Substitutions in a minibinder against a hemerythrin domain protein

The binder covers a mostly helical surface of a hemerythrin domain-containing protein from Thalassomonas, where nonpolar side chains lie among charged and polar ones.

Target sequence: MKLTAVTMNELMKGLQREHKGHKQLLTLLEGKLARLKQNIPLDFNLLNDAVNYIDNYAGRYHHPKEDIIYHYMVDNDLDPHKDFAKIIEEHNKLEQITSQVQTSLQSILLDAITSTSRFATELEEFIQIHQQHLHIEDTVVFPQIERGLTEEDWQKLLPQMPNQEDDPLFGTKVQAEYLELYHRLTKS

Starting binder, a 63-residue minibinder: QSFIDEFFKDDPERKSIFEAAYDDFKEKYPDPSPEELEDYREFMARWFGLSREEVERMFRELS

This is the structural model for those sequences.
Amino acid sequence: MKLTAVTMNELMKGLQREHKGHKQLLTLLEGKLARLKQNIPLDFNLLNDAVNYIDNYAGRYHHPKEDIIYHYMVDNDLDPHKDFAKIIEEHNKLEQITSQVQTSLQSILLDAITSTSRFATELEEFIQIHQQHLHIEDTVVFPQIERGLTEEDWQKLLPQMPNQEDDPLFGTKVQAEYLELYHRLTKS
Amino acid sequence: QSFIDEFFKDDPERKSIFEAAYDDFKEKYPDPSPEELEDYREFMARWFGLSREEVERMFRELS
């Protein structure tokens, strides 16, 4: 149906825009990692804000939408290579890596003794696994969704999606936090 | 026939997906450092279930 096709396109375009924003933040964090490895002073409060933003946004907004679609693919035998099963598990690994980096940042901010080399390794792993995750979603996972789901599938899926009108200011607040964070990362 | 064609002979859609992922990487990183390229090869080998030798051979064909 025409309305279903428009709504499918808007949903998938929205997810892709969210990926683009994540990739931009991760690129800025690569710059901070390079400075850390060169022993150039960093604003660890800013790093903490960036990691927390990524954690909150991914866990509360982005991944829940994706996981609804991913579980549908698994449950309906549309996952012959187990890409969807693996990407669901990766969301848990992202949470674990993020929690490790958050703990290390709290130790640094409380002036606890923390190896700079160990933290740089943790931050590098955090950036790499998030970048690899987004790459696979954009190049392997999303194309299978776009080619593999019929209009009937989408008619079953769309009612399960979160209603973005539940908090009309939440989306605006999220965008404002992103822009503030982005500007702080580019200026420092 | 290339190694990639033979490896994916029974799954041309999987071949297309593999090639698209590689093309996207090269667009973003047209001149990757040796470390960047090795990290990506290892990741793609793990994701697609390829041995190190298989992914190295595939990447040589695509480069």

All structures and binding effects here are computed estimates that only experiments could confirm. Each step substitutes residues in the template, meaning the best binder so far, and is compared with it.

How does the Arg14 to Gln substitution alter the interaction between binder and target?

Prediction: The interaction is diminished. Arg14, in the binder's second helix, rests against the target's His81 and forms a salt bridge with its Asp83. The variant has no reliable placement, perhaps because neutral glutamine cannot supply that charge pairing. The template is unchanged.

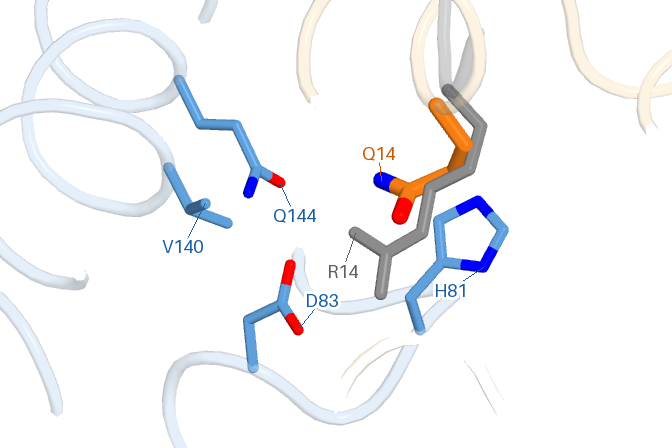
Arg14 to Gln near target His81 and Asp83, with the old side chain gray, the new one orange and target residues blue. Throughout, dashed lines are the polar contacts of just the one model drawn; some don't hold up in repeat predictions, and the text doesn't count them.

Which direction does affinity move with Glu36 to Arg?

Prediction: Sharply upward. Glu36, in the third helix, makes no lasting contact, whereas arginine forms a salt bridge with the target's Glu30. Offering a long, positive side chain to this acid probably explains the gain. Arg36 joins the template.

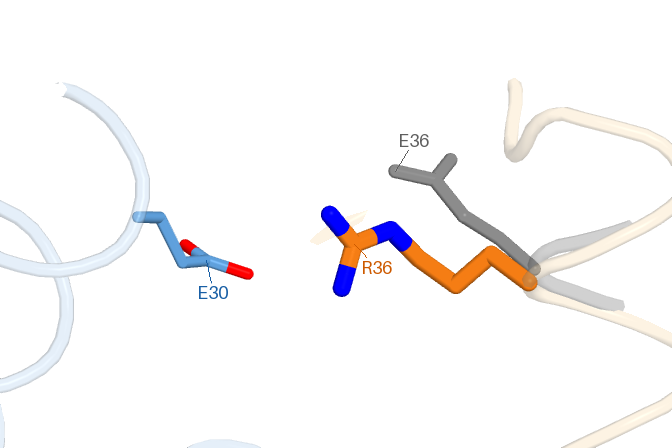
Glu36 to Arg beside target Glu30.

Describe how a variant with Arg46 to Asn and Trp47 to Glu binds compared with the template.

Prediction: It binds much more weakly, with no dependable pose. In the third helix, Arg46 only grazes the target, but Trp47 lies against target Lys86, Ile87, Glu90 and Ile136, with a hydrogen bond to Asp83 and a backbone one to Lys86. Losing the large ring is the likelier cause, though the substitutions are not tested separately. Neither is kept.

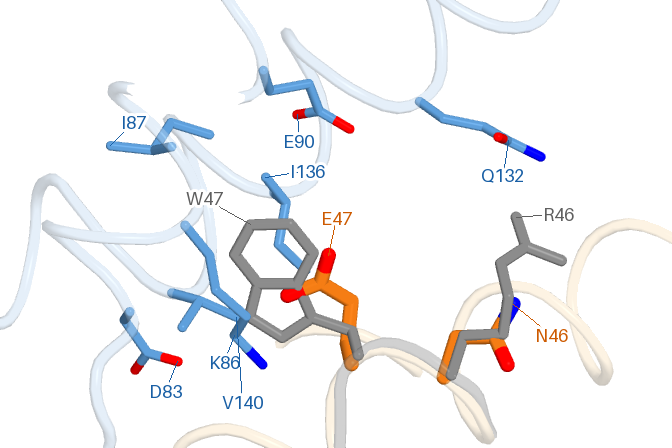
Arg46 to Asn and Trp47 to Glu near target Asp83, Lys86, Ile87, Glu90 and Ile136.

Does the Ala21 to Leu variant lose or gain affinity?

Prediction: It loses a great deal. Ala21, in the second helix, lightly brushes target His135, Thr139 and Val140. Leucine presses against the first two, but binder Ile17 loses its packing with target Gln144, and binder Asp24 with Thr139. Despite new contacts from binder Arg46 and Trp47, the extra bulk may unseat the second helix. Alanine stays.

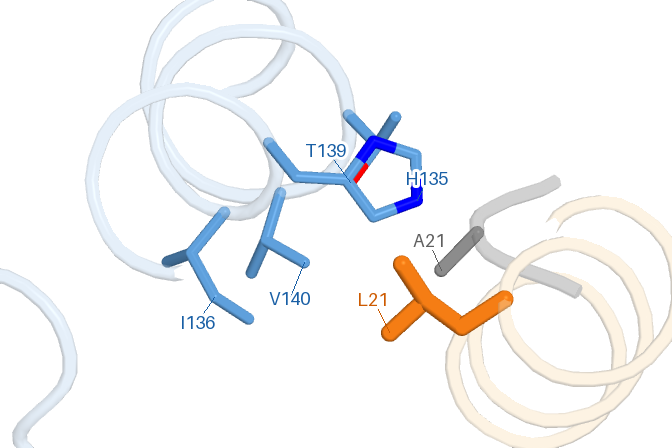
Ala21 to Leu beside target His135, Thr139 and Val140.

State how Ile17 to Leu together with Asp39 to Asn alters the interaction.

Prediction: It is greatly diminished. Ile17, in the second helix, sits against target Val140 and Gln144, while Asp39, in the third, hydrogen-bonds to target Gln128. Both changes are chemically modest, yet the variant finds no trustworthy pose, and this step alone cannot assign the cause. The pair is dropped.

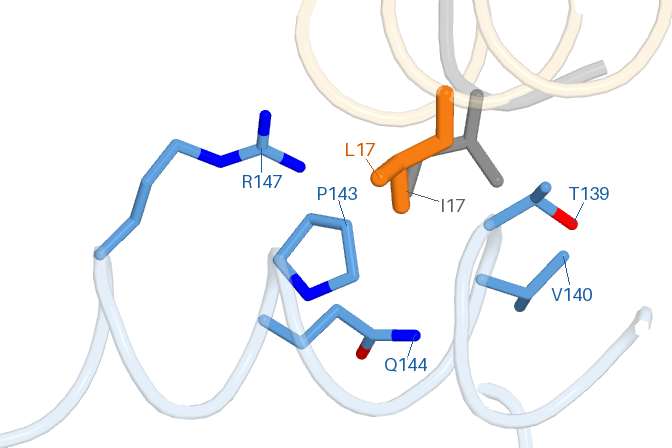
Ile17 to Leu near target Val140, Pro143 and Gln144.

Which way does affinity move with Ile17 to Leu and Asp24 to Lys?

Prediction: Upward. Leu17 keeps the contacts with target Val140 and Gln144 and adds Pro143, whose ring suits a nonpolar partner. Further along the second helix, Lys24 gives up aspartate's hydrogen bond to target His135 but still lies along His135 and Thr139. Neither substitution can be credited alone, and both enter the template. Since leucine is accommodated here, Asn39 becomes the likelier cause of the previous result.

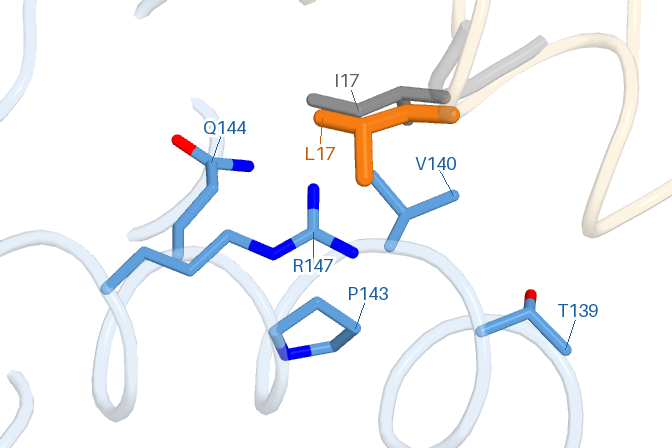
Ile17 to Leu with target Thr139, Val140, Pro143 and Gln144.

How does a variant with Arg14 to Met and Asp39 to Ile bind compared with the template?

Prediction: Far more weakly. Met14 still touches target His81 but loses the salt bridge to Asp83. Ile39 still touches target Gln128 but cannot hydrogen-bond to it. Either lost polar contact could account for the decline, and the template keeps both original residues.

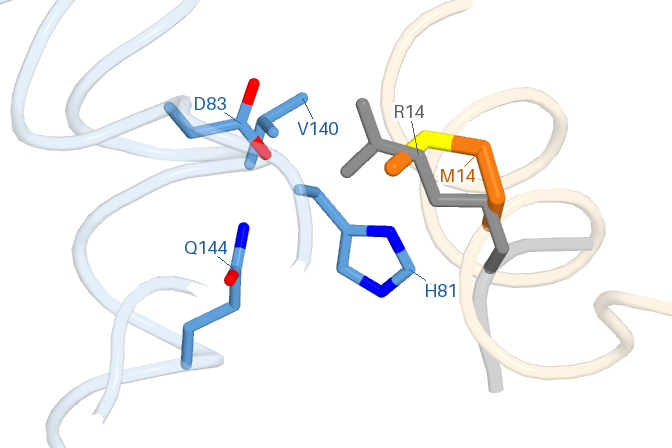
Arg14 to Met near target His81 and Asp83.

Is affinity lost or gained with Glu13 to Leu?

Prediction: Much of it is lost. Glu13, in the second helix, only skims the target's Arg147. Leucine has no stable contact, and the binder adopts a different pose. So faint an original contact does not readily explain the effect. Glu13 stays.

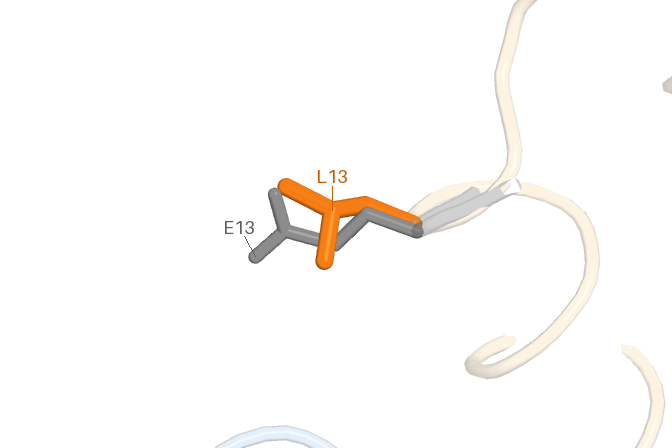
Glu13 to Leu, with no target residue close enough to be drawn.

What does Phe25 to Asn do to the interaction?

Prediction: It diminishes it severely, leaving no reliable pose. Phe25, in the second helix, has only marginal contact with target His135. Its ring may instead support the binder's own fold, a job poorly suited to small, polar asparagine. The substitution is discarded.

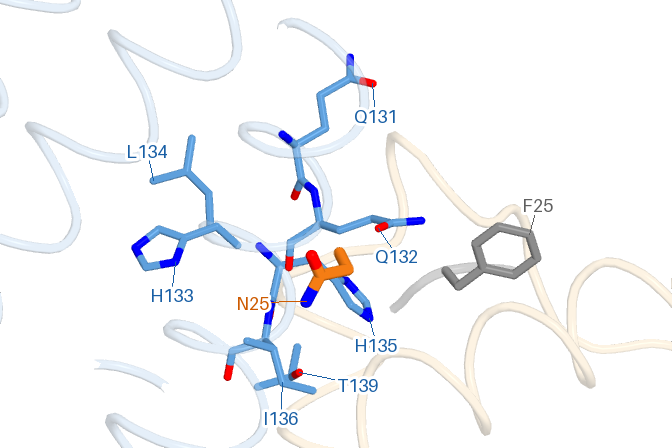
Phe25 to Asn near target Gln132, His135 and Ile136.

Which direction does affinity take with Glu13 to Asp and Arg14 to Glu?

Prediction: Steeply downward. The pose changes, and neither new residue holds a contact with the target. Glu14 would present a negative charge to target Asp83, plausibly turning attraction into repulsion, while the shorter Asp13 may also contribute. Neither is carried forward.

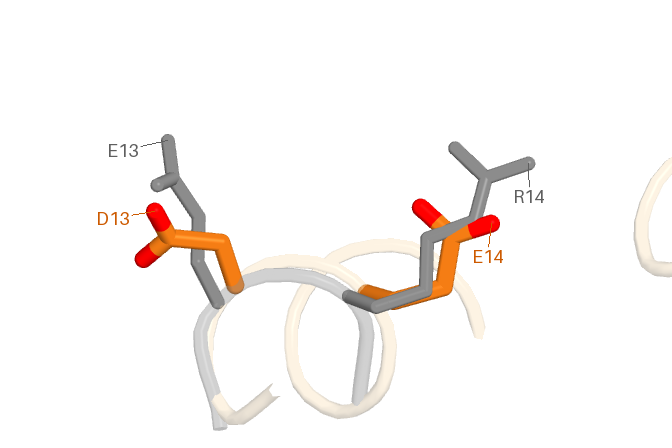
Glu13 to Asp and Arg14 to Glu, with no target residue close enough to be drawn.

Describe how the Ser16 to Glu variant binds relative to the template.

Prediction: It binds about as the template does. Ser16, in the second helix, has no persistent contact, and glutamate reaches target Arg147 to form a salt bridge. An exposed ion pair may barely repay the cost of displacing water. The template retains serine.

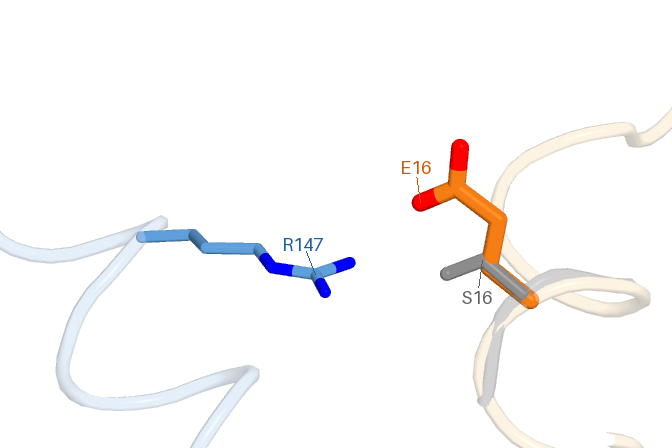
Ser16 to Glu beside target Arg147.

Please say whether the Glu13 to Met variant loses or gains affinity.

Prediction: It loses heavily. With methionine replacing the glutamate that skims target Arg147, no convincing pose emerges. Methionine is flexible and similarly long, which suggests that length alone is not enough here. Glu13 remains.

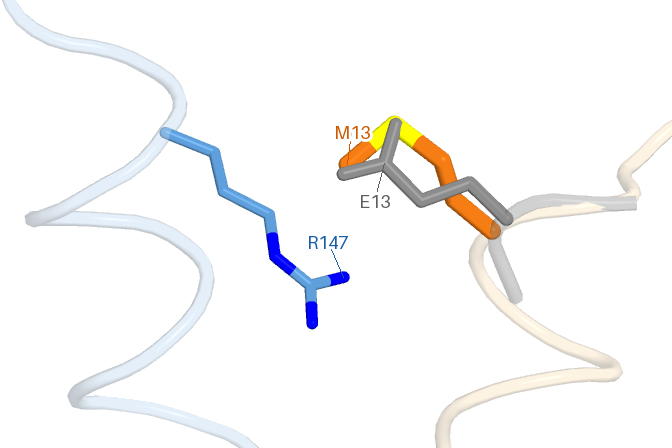
Glu13 to Met near target Arg147.

State how Leu17 to Tyr alters the interaction.

Prediction: It leaves the interaction essentially unaltered. Tyrosine meets the same target residues as leucine: Val140, Pro143 and Gln144. This patch appears to have room for a ring without rewarding the added size. Leu17 stays.

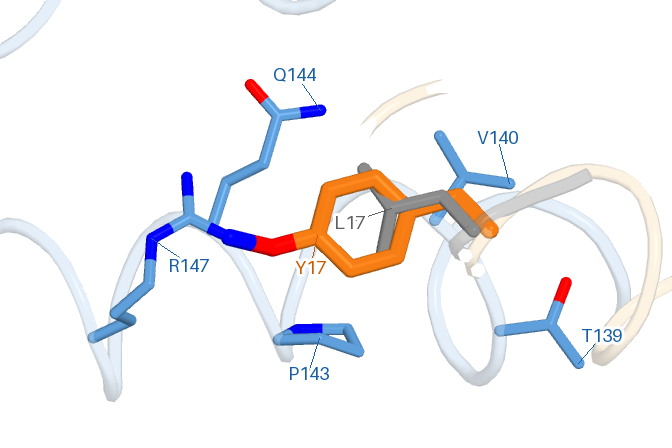
Leu17 to Tyr with target Val140, Pro143 and Gln144.

Where does affinity go with Arg36 to Tyr?

Prediction: Far downward, and the binder's placement becomes uncertain. Tyrosine cannot reproduce arginine's salt bridge to target Glu30. Since both glutamate and tyrosine fare worse than arginine, positive charge seems to be what counts here. Arg36 is retained.

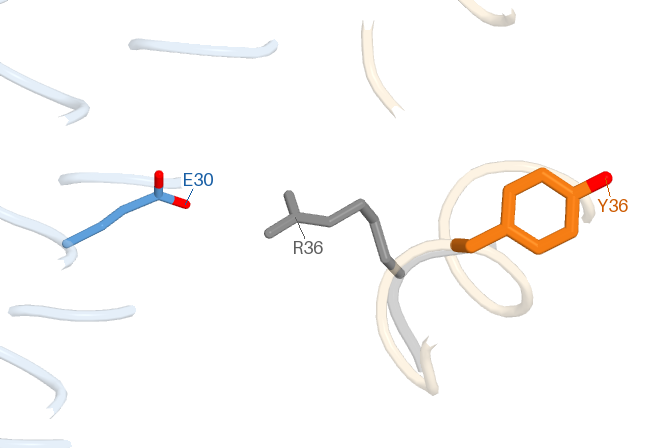
Arg36 to Tyr near target Glu30.

How does the Glu13 to Arg variant bind compared with the template?

Prediction: Much more weakly. Arginine makes no sustained contact, binder Ala21 loses a backbone hydrogen bond to target His135, and binder Lys24 no longer rests on that histidine. Every replacement tried removes or shortens the acid near target Arg147, so a well-placed negative charge may matter, though the contacts do not establish this. The template is unchanged.

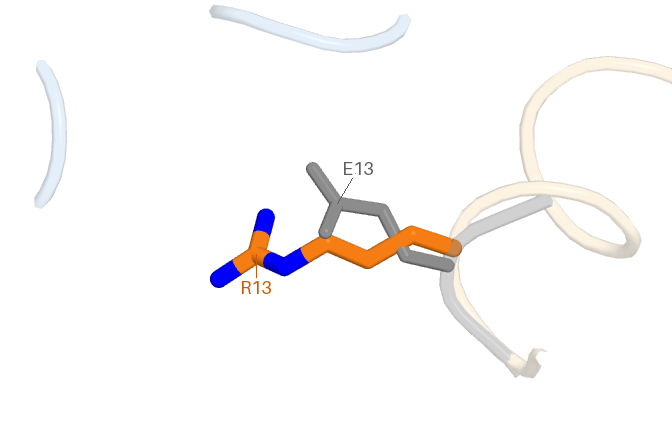
Glu13 to Arg, with no target residue close enough to be drawn.

Does Tyr40 to Thr bring a loss or a gain in affinity?

Prediction: A large loss. Tyr40, in the third helix, both leans on target His135 and hydrogen-bonds to it. Threonine also has a hydroxyl but makes no steady contact, presumably because it is too short. Tyrosine is kept.

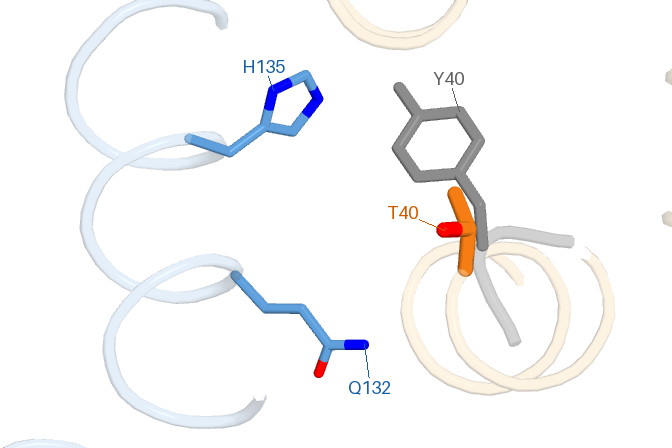
Tyr40 to Thr near target Gln132 and His135.

How does Arg14 to Leu alter the interaction?

Prediction: It is strongly diminished, with no credible pose. Leucine cannot form the salt bridge to target Asp83. Every variant lacking the positive charge here fares worse, suggesting that this pairing outweighs arginine's closeness to the like-charged target Lys86. Arg14 stays.

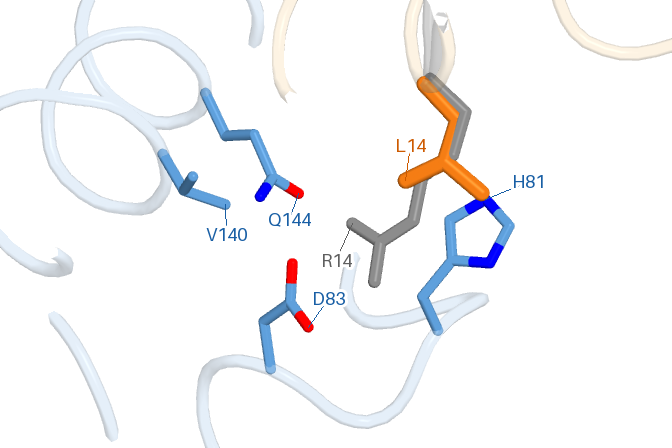
Arg14 to Leu near target His81 and Asp83.

The best design overall carries Ile17 to Leu, Asp24 to Lys and Glu36 to Arg. It has a confidently modelled interface and is predicted to bind far better than the starting binder.

Final sequence: QSFIDEFFKDDPERKSLFEAAYDKFKEKYPDPSPERLEDYREFMARWFGLSREEVERMFRELS

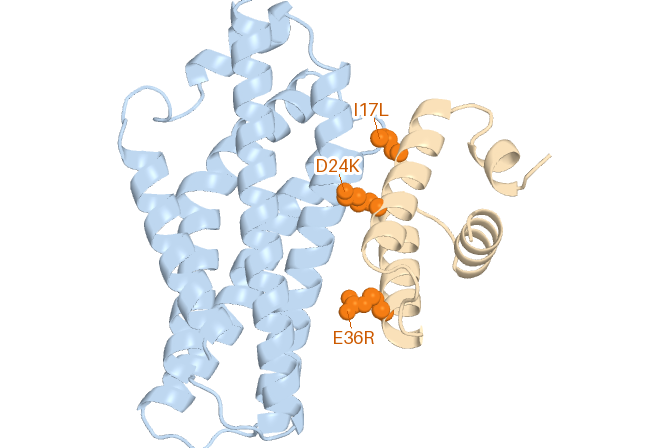
The final complex, with the target pale blue, the binder pale orange and side chains that differ from the start as orange spheres.

For this target, the predictions favor two arginines on the binder: Arg14 facing target Asp83 and Arg36 facing target Glu30. They also favor large aromatic side chains on the third helix, with Tyr40 reaching target His135 and, probably, Trp47 spanning target Ile87 and Ile136. Binder Phe43 and Phe48 add packing but go untested. Binder position 17 accepts leucine or tyrosine against target Val140 and Pro143, while Lys24 and the retention of Asp39 are supported only by paired substitutions.

The predictions argue against removing either positive charge, shrinking Tyr40, adding bulk at Ala21, or replacing Glu13 or Phe25 merely because they make so little contact. An extra salt bridge to target Arg147 from binder position 16 brings no clear predicted benefit.